The target is the protein component of ribonuclease P from the Nitrospinae/Tectomicrobia group.

Target sequence: MRIRRGAEFALVLRKGRKRGNPLFTLHILRTEGAAVRLGVIASRGAGGAVQRNRAKRLLREAFRRLRPGLPPGLDMVAVAKRPLAEAGLSDVEGALRDALDRSGR

Starting minibinder: DEELEELREFFYDFLEDEDDDENFAAYSMKASDSAIREFIRRFPGFNFYVYRDEDGDVFLIVERR

Every structure here is predicted, and every statement about binding is computed from those structures rather than measured.

We begin with Y49F, in the binder's second strand, and this variant is expected to bind about as well as the starting design. Y49 lies against G6, A7 and A10 on a target helix. Without the hydroxyl, the ring still covers G6 and A7 but no longer reaches A10, which suggests that this extra reach adds little. The starting design stays as the parent, the best design so far, on which the next edit is made.

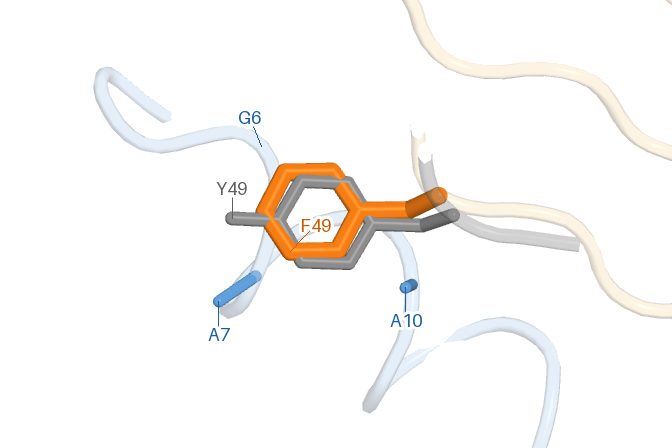
Y49F beside the target's G6, A7 and A10, with the old side chain in gray, the new one in orange and target residues in blue. The close-ups each come from a single predicted structure, whose polar contacts are dashed; only those that persist from model to model count as bonds in the text.

Next come E6Y, in the first helix, and E22Q, in a loop. Predicted binding is essentially unchanged. The tyrosine stays against the target's R44 but cannot keep the glutamate's salt bridge, and the binder's F10 now meets that arginine too. Q22 gives up a salt bridge to the target's R60 and only grazes R2. New packing may offset the lost charge pairs, but we cannot separate the effects, and neither edit is kept.

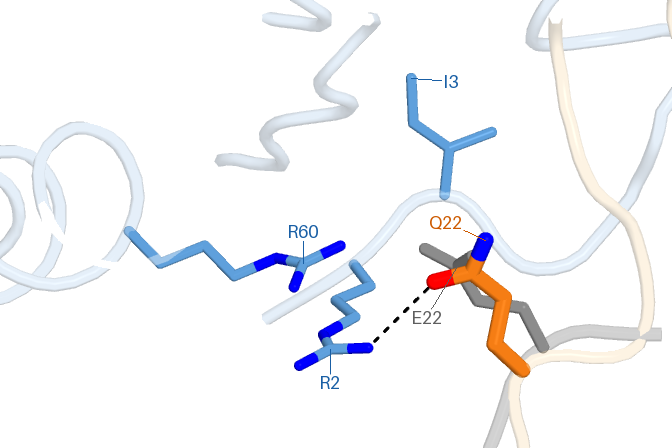
E22Q with the target's R2, I3 and R60.

Pairing S28L in the first strand with Y51E in the second also leaves expected binding about level with the parent. S28 has a backbone hydrogen bond to the target's S43; the leucine loses it and merely brushes I41 and S43. Y51 rests on the target's L13 and R14, whereas the glutamate leaves L13, touches A10 and forms a salt bridge with R14. The exchanges may roughly cancel, and the parent stands.

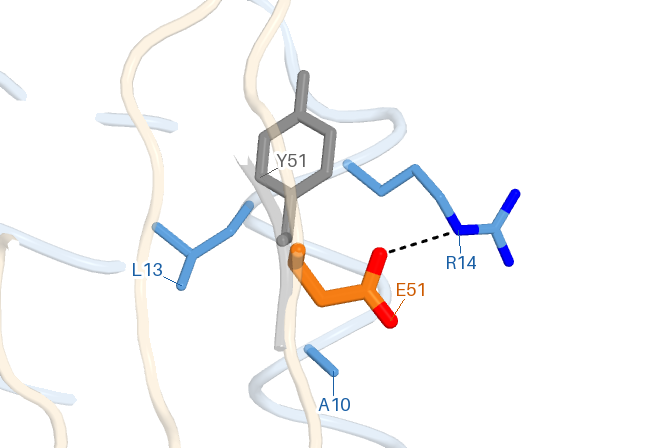
Y51E with the target's A10, L13 and R14.

Now take E22D together with S28I. This variant is expected to be a stronger binder. The shorter acid at position 22 forms its salt bridge with the target's R2 instead of R60. Meanwhile I28 preserves the backbone hydrogen bond to the target's S43 and adds hydrophobic contact with I41 and V79. Isoleucine branches close to the backbone and suits a strand, which may be why it settles in where leucine does not. We cannot assign the gain to either edit alone, and both go into the new parent.

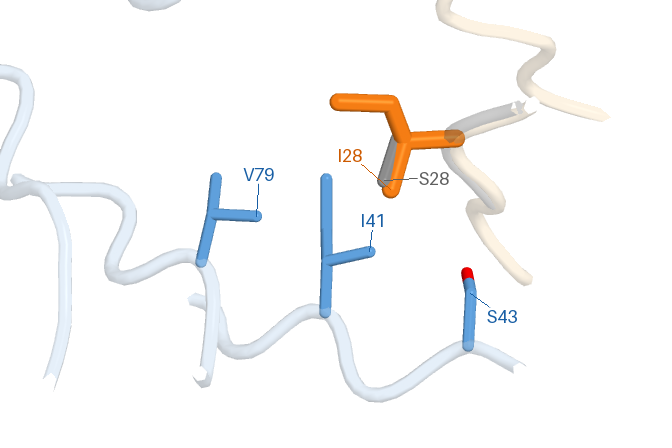
S28I with the target's I41, S43 and V79.

E18P makes no appreciable difference to predicted binding. Proline restricts the backbone and can stiffen a loop like this one, but neither residue has a lasting contact with the target. We keep the glutamate.

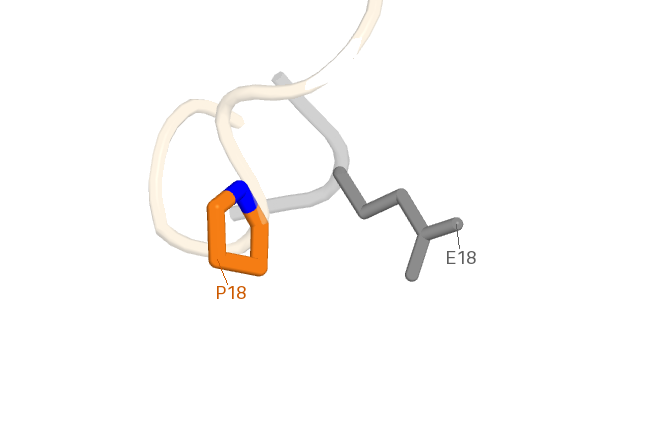
E18P, with no target residue near enough to be drawn.

With F24A in the first strand and F59I in the third, we expect a weaker binder. F24 spreads across the target's I3, R4, R5, G6 and F9, while alanine reaches only R5. F59 sits against the target's L13 and I41, while isoleucine hardly meets L13. The binder's Y51 also comes off L13, and its D53 and D55 lose their salt bridges to the target's K18. Shrinking both aromatic residues probably costs more packing than new contacts with the target's R2 and R52 can repay, so both edits are dropped.

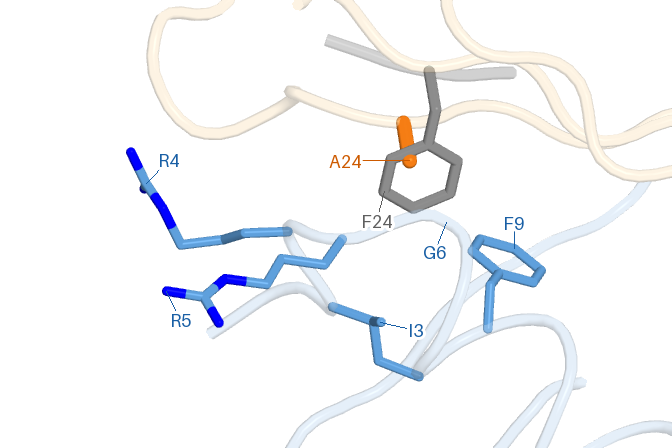
F24A with the target's I3, R4, R5, G6 and F9.

F24L, on its own, is expected to give a stronger binder. Leucine lets go of the target's I3 and G6 but holds R4, R5 and F9, and the binder's D21 gains a backbone hydrogen bond to R4. A plausible reading is that leucine is large enough to cover F9, unlike alanine, yet compact enough to let the neighboring loop approach. The salt bridges from the binder's D53 and D55 to the target's K18 disappear here too, so they seem dispensable. This variant becomes the parent.

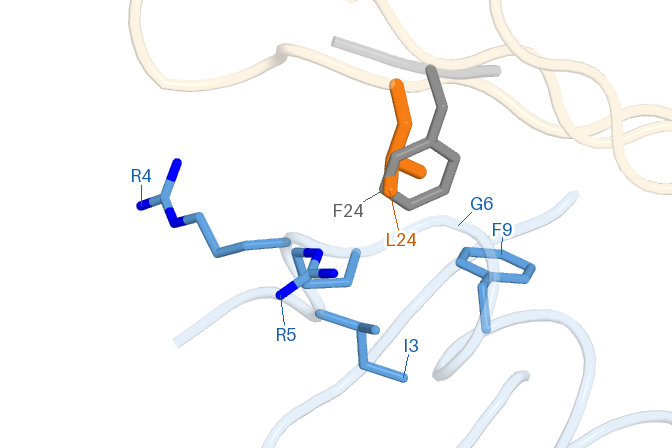
F24L with the target's I3, R4, R5, G6 and F9.

At the same position, L24M yields what is expected to be a weaker binder. Methionine keeps the leucine's partners and adds the target's G6, yet the backbone hydrogen bond between the binder's D21 and the target's R4 is lost. Phenylalanine also touches G6 and also lacks that bond. Shape therefore seems to matter more here than how much of the target a side chain reaches, and leucine stays.

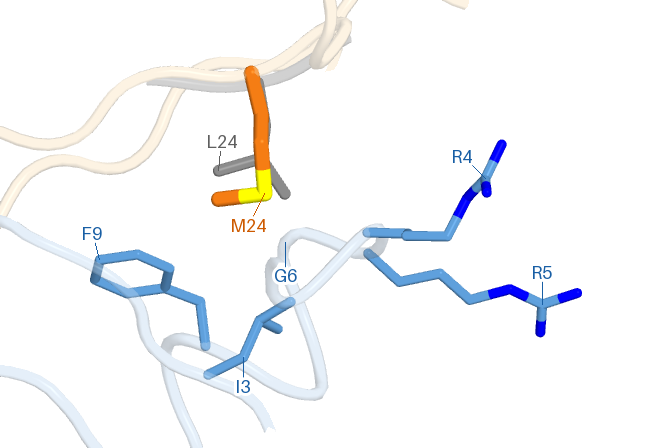
L24M with the target's I3, R4, R5, G6 and F9.

The variant carrying E9W and D22Q is expected to be a much weaker binder. In the parent, E9 on the first helix forms salt bridges with the target's R44 and R52, and D22 pairs with its R2. Neither replacement finds a steady partner. The binder's D17 and D19 pick up salt bridges to the target's K56 and R60, apparently without making up the difference. Removing acids from an arginine-rich surface is the likely cost, though each edit's share is unknown, and we discard both.

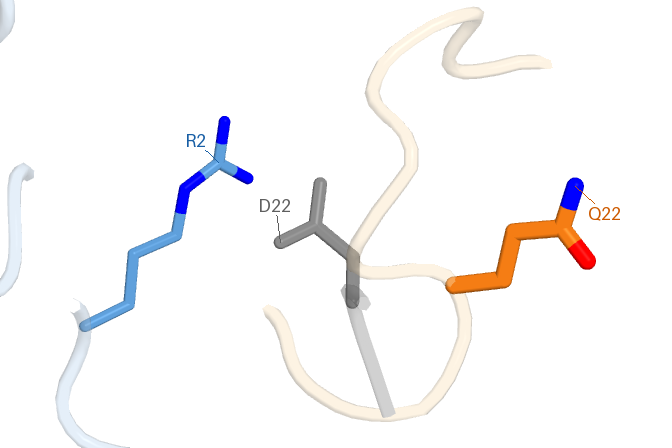
D22Q with the target's R2.

Now F59I appears by itself, and the prediction is a much weaker binder. Isoleucine still touches the target's L13 but falls short of I41. Further away, the binder's E6 parts from the target's R44, and its D21 loses the hydrogen bond to R4. The phenyl ring spans from a target helix to a target strand, and a shorter side chain seems unable to do that job, however hydrophobic it is. F59 is retained.

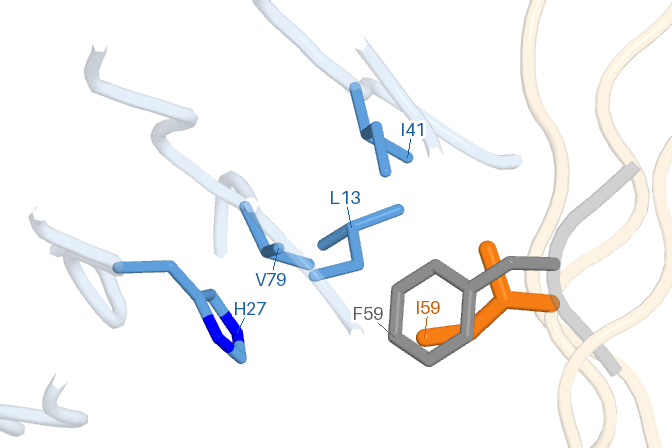
F59I with the target's L13, H27, I41 and V79.

Combine E54F in a loop with E63K in the third strand, and we again expect a much weaker binder. F54 cannot keep the salt bridge to the target's K18. E63 lies along the target's R5 and hydrogen-bonds to the backbone of G6, whereas lysine bonds to the backbone of R4 instead. The binder's D21 and D22 also lose their respective polar links to R4 and R2. A positive charge among these arginines may unsettle the area, although E54F could contribute as well. Neither edit goes forward.

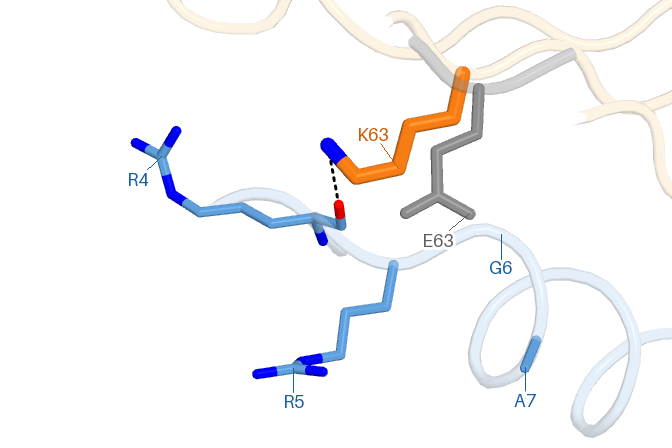
E63K with the target's R4, R5, G6 and A7.

D22G is expected to make the design a much weaker binder. Glycine has no side chain to offer the target's R2, so the packing and the salt bridge both vanish, and the binder shifts on the target. Its E6 leaves the target's R44 and its D21 loses the bond to R4, while Y49 and I61 gain some contact with the target's A10 and G6. Either the missing charge or a more flexible loop could be responsible. The parent keeps D22.

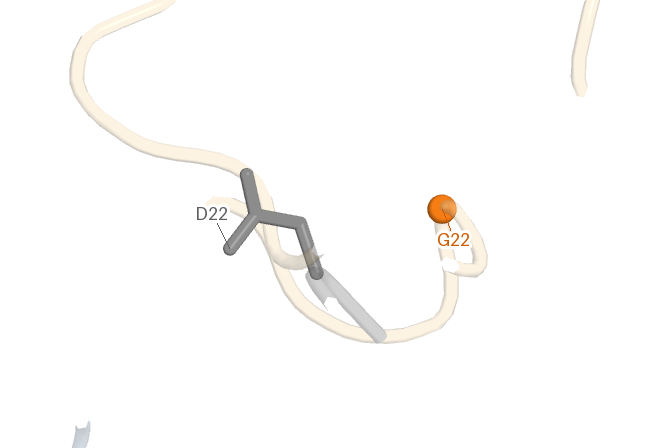
D22G, with the parent superimposed on the variant's pose and no target residue near enough to be drawn.

For D13P with E63K, the expectation is a much weaker binder. The variant cannot be placed reliably on the target, so there are no new contacts to interpret. In the parent, D13 only skims the target's R52, while E63 engages R5 and G6. Proline may disrupt the first helix, and lysine reverses a charge next to an arginine. E63K now appears in two unfavorable pairs, which makes it suspect without isolating it. We set both edits aside.

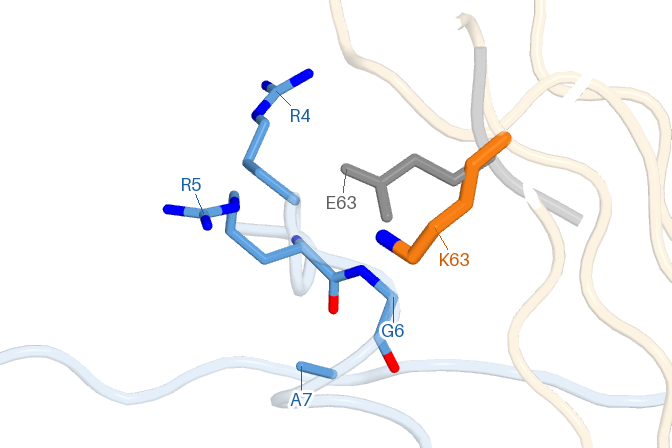
E63K with the target's R4, R5, G6 and A7, the variant superimposed on the parent's pose.

Back in the first strand, Y27L is expected to produce a stronger binder. Tyrosine touches the target's S43 and hydrogen-bonds to the backbone of R44; leucine keeps only the S43 contact. The binder's E6 and E54 also lose their salt bridges to the target's R44 and K18. These contacts do not explain the gain, but the edit joins the parent.

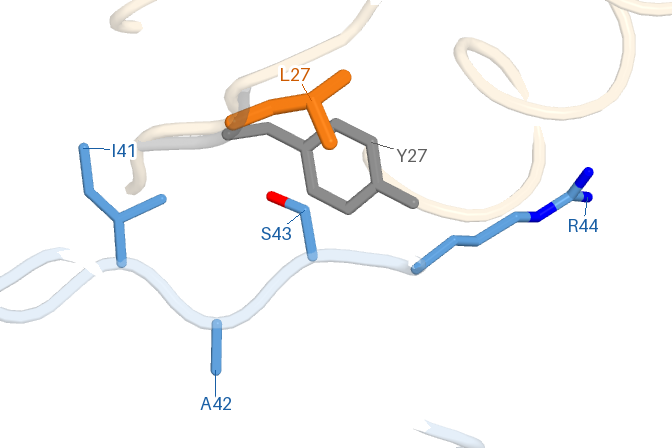
Y27L with the target's I41, A42, S43 and R44.

The D13S variant is expected to be neither a stronger nor a weaker binder. Serine gives up a glancing contact with the target's R52, and elsewhere the binder's E54 regains its salt bridge to K18. Position 13 seems peripheral in this parent, and the edit is not adopted.

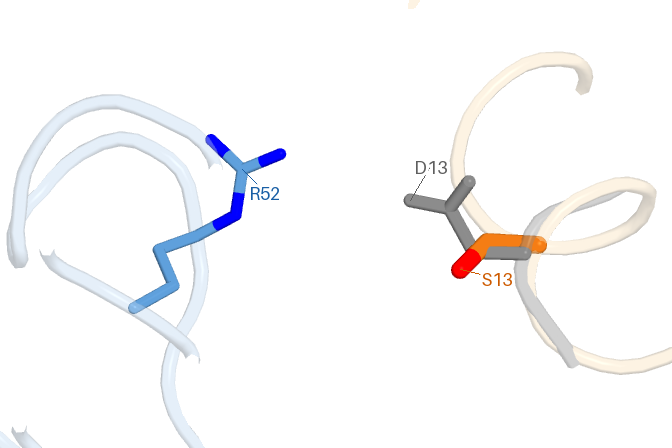
D13S with the target's R52.

M29F, in the first strand, gives a variant expected to be a much weaker binder. Neither side chain makes sustained contact with the target, and the binder's E6 even recovers its salt bridge to the target's R44, so the interface offers no explanation. Perhaps the rigid ring disturbs the binder's own packing. Methionine stays.

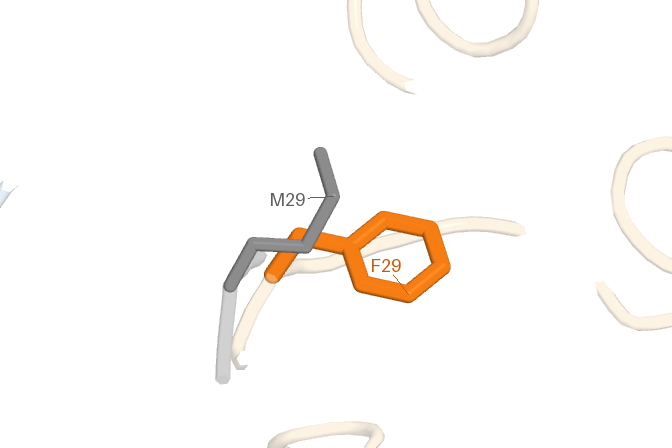
M29F, with no target residue near enough to be drawn.

With F59V, a much weaker binder is expected. Valine loses the target's I41 and makes only faint contact with L13. As with isoleucine, a short branched side chain appears unable to cover the distance that the ring spans, and the parent is unchanged.

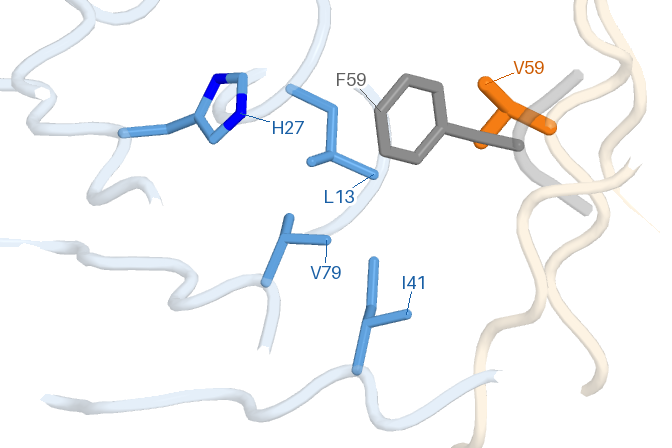
F59V with the target's L13, H27, I41 and V79.

The best design overall is thus the parent carrying E22D, F24L, Y27L and S28I. It is expected to be a much stronger binder than the starting design, and its interface is predicted with confidence.

Final sequence: DEELEELREFFYDFLEDEDDDDNLAALIMKASDSAIREFIRRFPGFNFYVYRDEDGDVFLIVERR

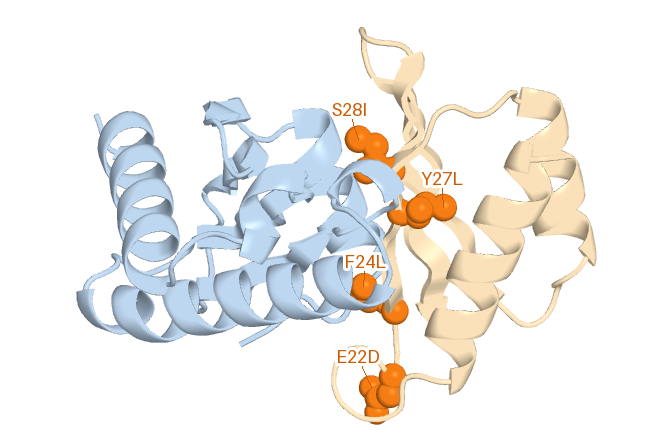
The final complex, with the target in pale blue, the binder in pale orange and the side chains that differ from the start as orange spheres.

So what does this target want from a binder? The predictions favor a hydrophobic strand surface fitted to the target's F9, A10, L13, I41 and V79. At binder position 59 they favor phenylalanine, reaching both L13 and I41. At 24 they prefer leucine against R4, R5 and F9, and at 27 leucine beside S43, though the reason there is unclear. Isoleucine at 28, introduced as part of a pair, combines contact with I41 and V79 with a backbone hydrogen bond to S43. The binder's A26, Y49, Y51 and I61 complete this surface.

Around it, the predictions favor acidic side chains facing the target's arginines. In the final model, the binder's E9 pairs with R44, and its E63 lies against R5 while bonding to the backbone of G6. Aspartate is preferred to glycine at 22, although the binder's D20 ends up supplying the salt bridge to R2. Salt bridges to the target's K18 appear optional.

The predictions argue against isoleucine or valine at 59, methionine or phenylalanine at 24, glycine at 22, and phenylalanine at 29, even though that position has no steady target contact. Less directly, because the evidence comes from paired edits, they also discourage alanine at 24, lysine at 63, proline at 13, and removing the acids at 9 and 22 together.